Side-chain changes in a minibinder for a DUF4410 domain-containing protein

The target was a bacterial DUF4410 domain-containing protein.

Target sequence: MLLAGAAGGIRWTPPKSWKAQPERPMRAATYTVPAAPGDAEPGECAVFYFGPGQGGGVDENIRRWIGQFSAVDGKPATRAASVRGMKVTHIDVSGSYAGMGGPMAPARTPKPGYRLLGAIIEGPEGAVFFKLTGPAKTVAAARAEFEAMIESAAKG

Starting minibinder: SPEEDRRIMAQIERGRRLAREKIGDPELQRRFDEMYEYILRLMRRGLSAKEALRIAMDRFPDLF

Co-folded model of the target and the binder:
Amino acid sequence: MLLAGAAGGIRWTPPKSWKAQPERPMRAATYTVPAAPGDAEPGECAVFYFGPGQGGGVDENIRRWIGQFSAVDGKPATRAASVRGMKVTHIDVSGSYAGMGGPMAPARTPKPGYRLLGAIIEGPEGAVFFKLTGPAKTVAAARAEFEAMIESAAKG
Amino acid sequence: SPEEDRRIMAQIERGRRLAREKIGDPELQRRFDEMYEYILRLMRRGLSAKEALRIAMDRFPDLF
């Protein structure tokens, strides 16, 4: 029914409730994630693939994503996993998200109460980066769907 | 490597075309133009495409 996503020699099945957005530069896919009741904004899941050996290492990207928060609530959590023999690194960070506010970017007002769930799958043609961001309640509501998408990843 | 740089330059050209043709939001279109120009400027200064991309990822976090 829904088209599978594909990049970097892997395919994945996006959740049915997520709306695929038109193709855009630097992204293999972009999905709009429905807002949970009480949240004013939907979430976003961006999928990146930069080519074999491109985009930096796993730890470098985790640090980069954490750095997109102007303030971090508690401690970011990472964990290692495997899907069909491919290494997966997960990241979970909450806080005030300023994804457009890096040191050299134009200033943006940070968004409090945001959460980032990331997964980096090291596939046959390099890493594929999955980044879910949004209001904490929306991300919590989408977590099981996100994890199912990551678990659906297969070579091909 | 020369092959790696060539591949990344092709990705840049494809991405710039995609931004011009498929992005309707003028502000987002301008942001992508800015990012690609930044990458090219870094490469003209002697950085590899790989190095330039990594620096651009930090400079334009809204796009990554």

All structures and binding effects described here were predicted by computation, and none was measured.

The first candidate combined I12L, A19I and D62E, and its predicted affinity was about the same as the starting design's. In the binder's first helix, Leu12 reached the target's Met26 and Ile19 settled against Pro25. In the binder's tail, Glu62 formed a salt bridge with target Arg108, replacing Asp62's backbone hydrogen bond to Gly99 and contact with Met100. Other binder residues let go of Pro25 and Met26, so gains and losses may have cancelled. The starting sequence remained the working design.

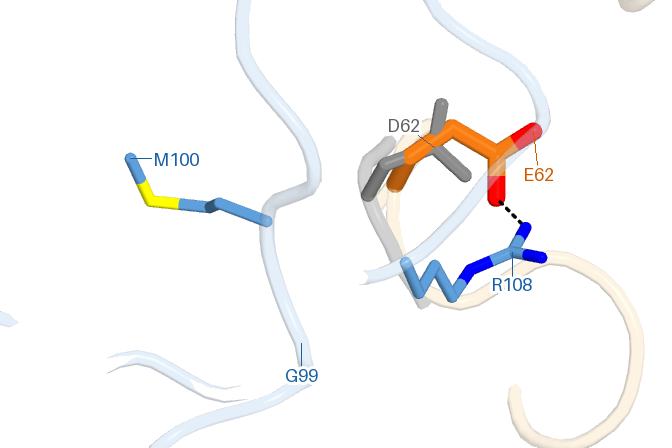
D62E near target Gly99, Met100 and Arg108, with the old side chain gray, the new one orange and target residues blue. Dashes in these pictures mark polar contacts in a single prediction; a bond that most other predictions lack is treated as absent in the text.

Pairing M35F with D62E also left predicted affinity roughly unchanged. In the second helix, Met35 had rested on the target's Met26, but Phe35 found no lasting partner. Glu62 stayed against target Met100 without the bond to Gly99. Binder Asp58 gained a salt bridge to target Arg64 while approaching the like-charged Glu60, a mixed exchange. Neither replacement was kept.

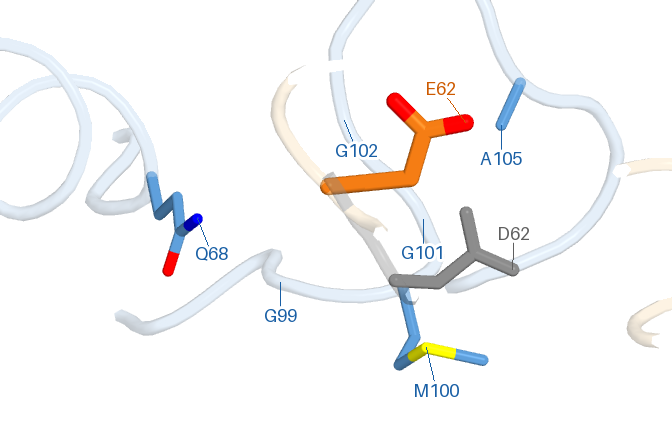
D62E beside target Gln68, Gly99, Met100, Gly101 and Gly102.

With L18V and Y38F, the binder was predicted to bind better, and this became the working design. Val18, in the first helix, covered the same target residues as leucine: Glu23, Arg24 and Pro25. The smaller side chain apparently sufficed for that loop. In the second helix, Tyr38 had only grazed target Met104, and Phe38 made no regular contact. The contacts did not explain the gain.

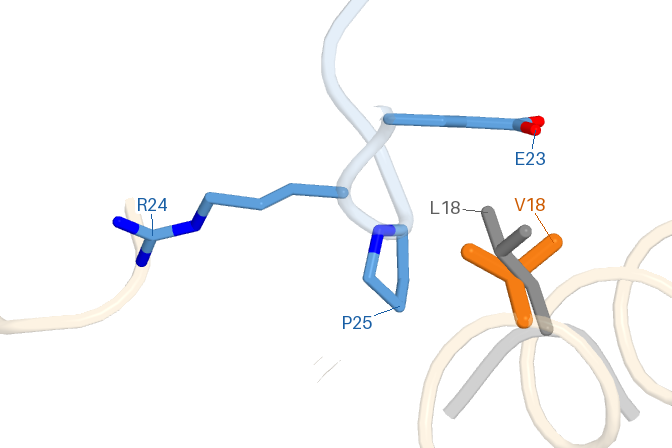
L18V with target Glu23, Arg24 and Pro25.

Next came R31F and D62S, for which predicted affinity was much lower. Phe31, in the second helix, lay against the target's Pro103, whereas arginine had only brushed Ala105. Ser62 kept the contact with target Met100 and hydrogen-bonded to the backbone of Gly101 instead of Gly99. These reasonable-looking contacts offered no clear cause, although both replacements removed a charge. The pair was dropped.

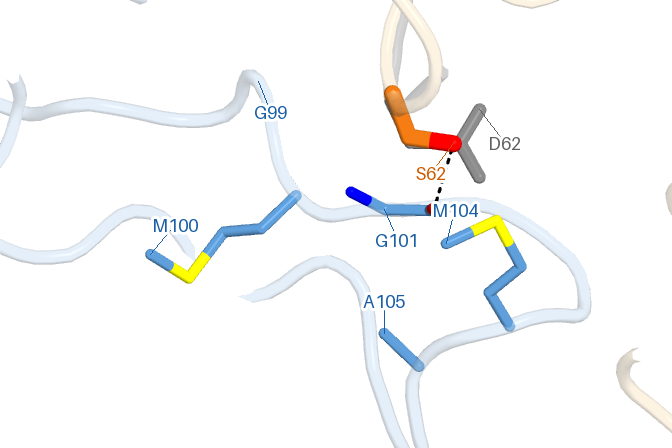
D62S among target Gly99, Met100, Gly101, Met104 and Ala105.

The candidate carrying M57F and P61R was predicted to bind far worse and was set aside. No reliable bound arrangement emerged. In the working design, third-helix Met57 fitted against the target's Phe50, Gly55 and Arg64, and Pro61 in the tail lay on Gly101 and Gly102. A rigid ring might not fit where flexible methionine did, or losing proline might have loosened the tail.

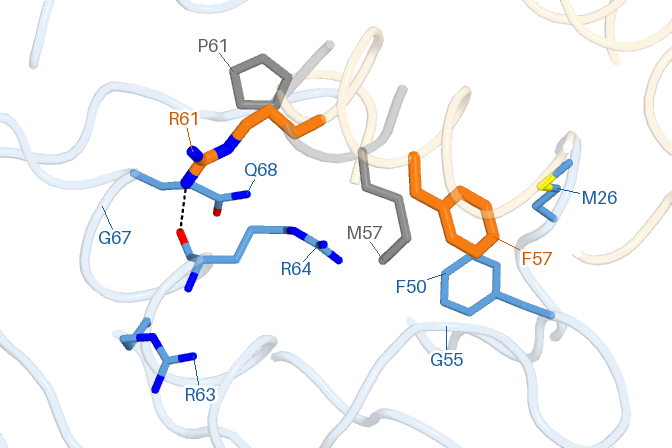
M57F and P61R near target Phe50, Gly55, Arg64 and Gln68.

I23T, M35F and K50R together gave higher predicted affinity, and all were carried forward. Thr23, in the loop after the first helix, touched the target's Pro25 more lightly than isoleucine had. Phe35 this time rested on target Met26. In the third helix, Lys50's contact with target Gln54 gave way to a hydrogen bond from Arg50 to the Gly53 backbone. Binder Gln11 also engaged Met26 and the backbone of Tyr49. The added hydrogen bonds plausibly helped, but no single replacement could be credited.

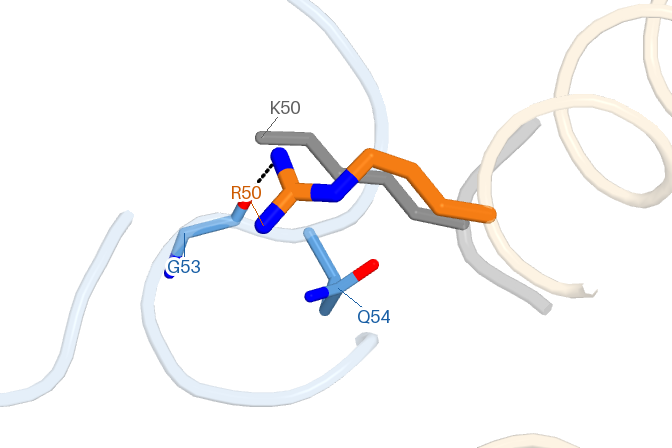
K50R next to target Gly53 and Gln54.

A candidate with E21D, E37R and A56G was predicted to bind better and became the working design. These positions, one in each helix, had no consistent contact with the target before or after. Binder Leu53 did regain its contact with target Phe50. An indirect adjustment of the helices was possible, though the contacts left the cause open.

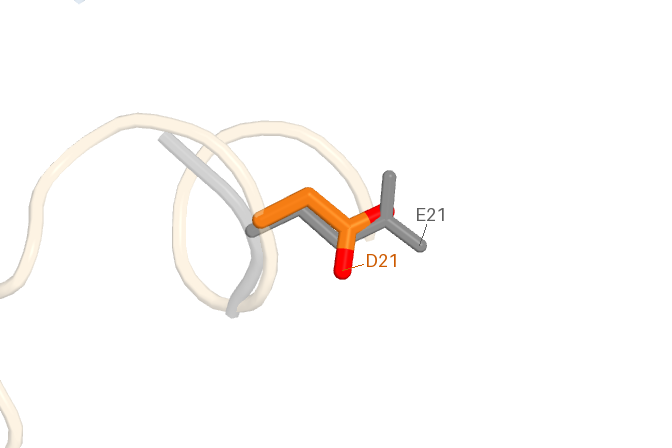
E21D, with no target residue close enough to be drawn.

R7F with L63V lowered predicted affinity sharply. Phe7, in the first helix, reached the target's Gly51 and Gln54, which arginine had not engaged. Val63 in the tail, like leucine, only skimmed target Arg27 and Phe48. Meanwhile, binder Gln11 and Phe35 both left Met26, and Gln11 lost its bond to Tyr49. The new contact at the edge may have come at the expense of more central ones, and the working design stood.

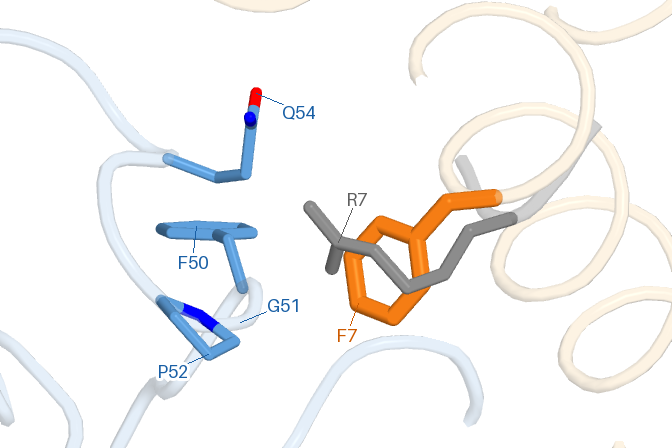
R7F with target Phe50, Gly51, Pro52 and Gln54.

For G15A plus F35R, the prediction was much weaker binding, with no trustworthy placement on the target. Gly15, in the first helix, had sat just within reach of the target's Pro25 and Met26, where even an added methyl group might crowd the fit. F35R put a charge where a ring had covered Met26. Either could have been responsible, and both were discarded.

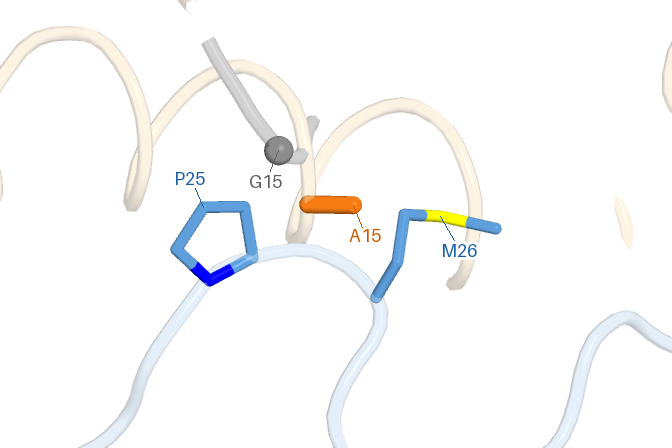
G15A facing target Pro25 and Met26.

The combination Q11W, K22N and R50L was predicted to bind far worse. Trp11 lay against the target's Met26, Tyr49 and Phe50, but lacked glutamine's hydrogen bond to the Tyr49 backbone. Asn22, at the end of the first helix, lost lysine's salt bridge to target Glu23, and the Leu50 side chain could not hydrogen-bond to Gly53. Extra hydrophobic surface seemingly did not compensate for these polar links. Nothing was retained.

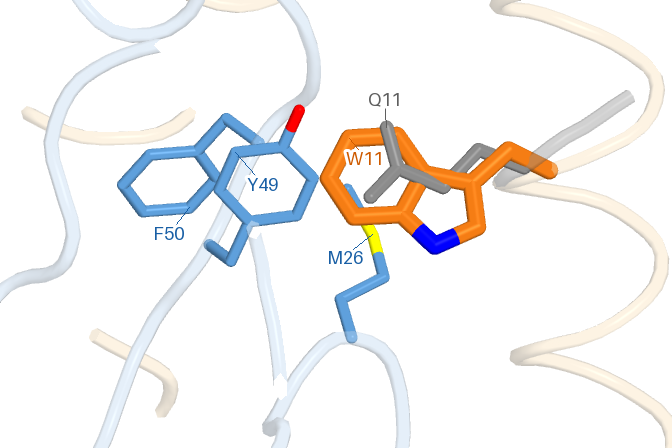
Q11W against target Met26, Tyr49 and Phe50.

T23I, F35M and R50K restored the starting residues at those positions, and predicted affinity fell steeply. Ile23 and Met35 had no dependable target contact, and Lys50 merely brushed the target's Gly53 and Gln54. Binder Ala19, Leu28 and Leu53 also lost contacts. This supported keeping Thr23, Phe35 and Arg50 as a set, without showing which mattered most.

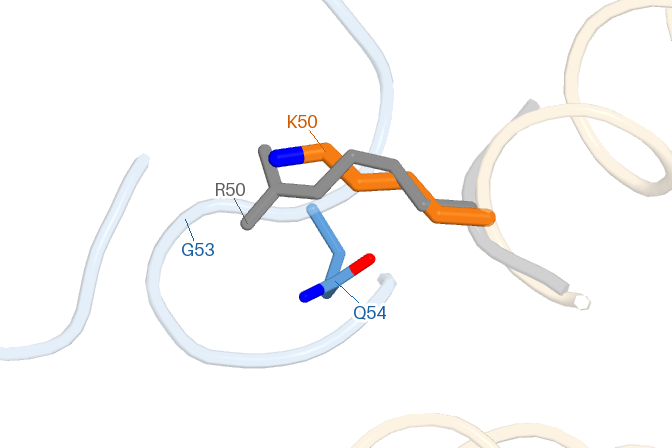
R50K beside target Gly53 and Gln54.

Replacements Q11R, L53Y and L63M produced a much lower predicted affinity and were not adopted. Arg11 still touched the target's Met26 and Phe50, but its hydrogen bond moved from the backbone of Tyr49 to that of Phe50. Tyr53 added Met26 to leucine's contact with Phe50, while Met63 remained peripheral. Binder Ile12 and Phe35 came off Met26, suggesting that the larger side chains displaced the existing packing.

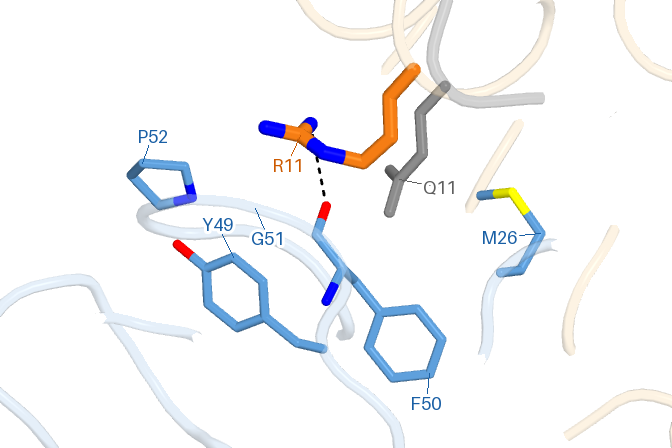
Q11R with target Met26, Tyr49, Phe50, Gly51 and Pro52.

When V18R, L53M and R54K were tried, the binder was predicted to bind far worse. Arg18 only grazed the target's Glu23, giving up valine's fit along Glu23 to Pro25, and Met53 held Phe50 more loosely than leucine. Third-helix Lys54 preserved arginine's salt bridge to target Glu60. The lost nonpolar contacts therefore looked the likelier cause. The working design was unchanged.

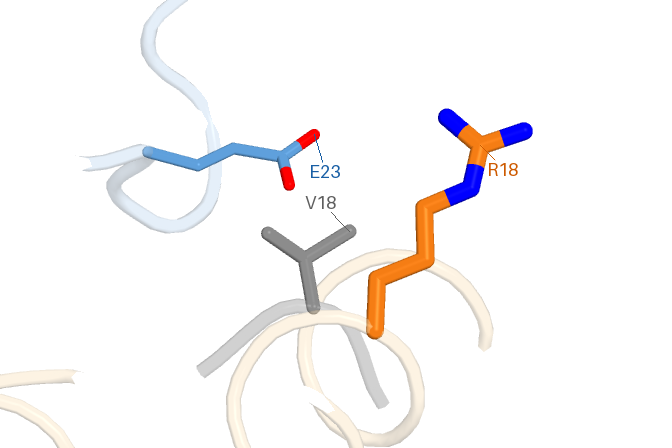
V18R near target Glu23, with the old binder laid onto the new pose.

Predicted affinity was also much lower with F35L, D58E and D62P. Leu35 did not maintain the ring's contact with the target's Met26. Glu58, in the third helix, still leaned on target Arg64, but Pro62 only skirted Gly101, where aspartate had sat closely. Binder Leu53 lost Phe50 as well. Looser contact on both the hydrophobic patch and the glycine-rich loop could account for the drop, and the candidate was left behind.

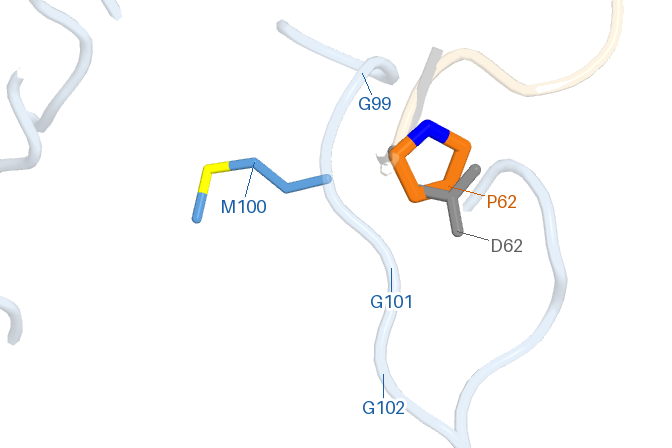
D62P alongside target Gly99, Met100, Gly101 and Gly102.

Another candidate brought together I8Q, A19I and D62T. It was predicted to bind far worse, yielded no credible complex and was dropped. Previously, binder Ile8 had touched the target's Gln54, Ala19 had touched Pro25, and Asp62 had touched Gly101. A19I had been tolerated in an earlier combination, which shifted some suspicion to the polar residue at position 8 or the lost charge at 62.

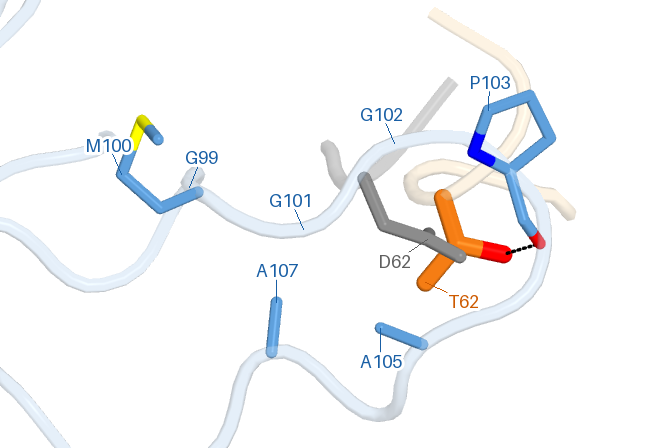
D62T by the target loop containing Gly99, Met100, Gly101, Gly102 and Pro103.

L28N, D58N and F64L led to a large fall in predicted affinity and were not kept. In the second helix, Asn28 abandoned leucine's contacts with the target's Arg24 and Pro25. Neutral Asn58 drew back from target Arg64. At the binder's C-terminus, Leu64 still met Met26, Phe48 and Phe50 and kept the backbone hydrogen bond to Lys131, but lost the one to Arg64. Several small losses may have added up.

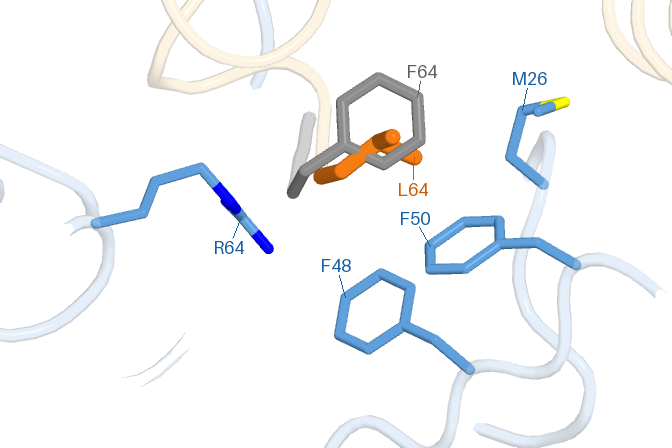
F64L among target Met26, Phe48, Phe50 and Arg64.

With F32V and R50S, predicted affinity hardly moved, so the working design stayed. Second-helix Val32 kept the target's Pro25 but no longer reached Met26. Ser50 hydrogen-bonded to target Gln54 in place of arginine's bond to Gly53. This suggested that position 32 could tolerate a smaller hydrophobic residue, and that arginine was not the only useful hydrogen-bonding partner at 50.

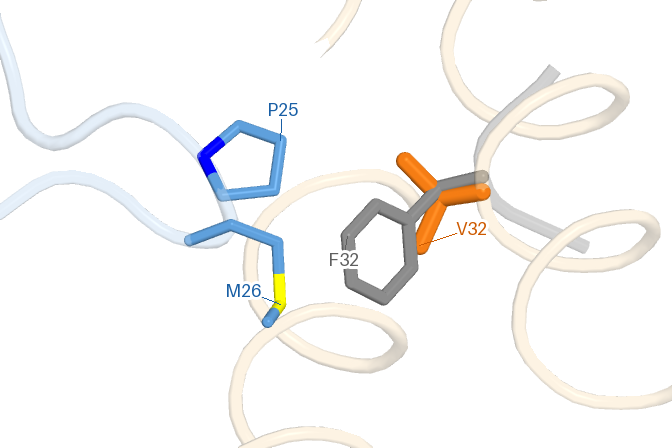
F32V with target Pro25 and Met26.

The best design overall was the one reached with E21D, E37R and A56G, which also carried L18V, Y38F, I23T, M35F and K50R. It was predicted to bind far better than the starting design, and its interface was modelled with confidence.

Final minibinder: SPEEDRRIMAQIERGRRVARDKTGDPELQRRFDEFYRFILRLMRRGLSAREALRIGMDRFPDLF

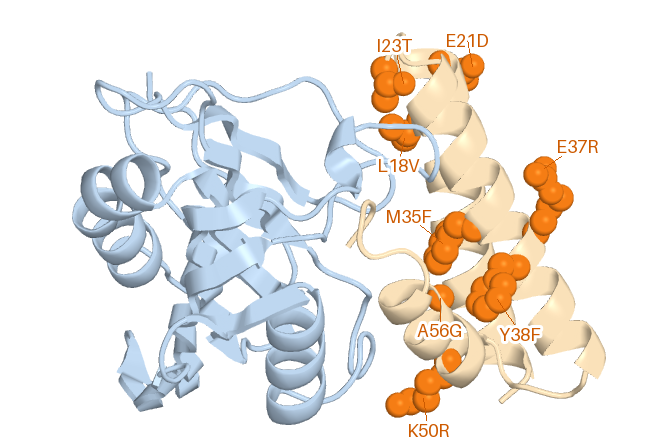
The whole final complex, with the target pale blue, the binder pale orange and side chains that differ from the start as orange spheres.

The predictions favored close nonpolar coverage of the target's Pro25, Met26 and Phe50. Binder Val18, Ala19, Leu28 and Phe32 covered Pro25. Ile12, Phe32, Phe35 and Phe64 surrounded Met26, and Leu53, Met57 and Phe64 met Phe50. Position 35 did best with phenylalanine, while position 32 tolerated valine.

Around that patch, the favored designs used polar links: binder Gln11 to the target's Tyr49 backbone, a hydrogen-bonding side chain at 50 to Gly53 or Gln54, and Lys22 and Arg54 to Glu23 and Glu60. In the tail, Phe64's backbone bonded to target Arg64 and Lys131, and position 62 fared best when acidic.

The predictions argued against arginine at binder positions 18 and 35, larger residues at 11 and 15, and polar ones at 8 and 28. These warnings remain tentative because every replacement was tested alongside others. More broadly, the models favored preserving the fit around the target's Met26 and Phe50 over adding contacts at its edges.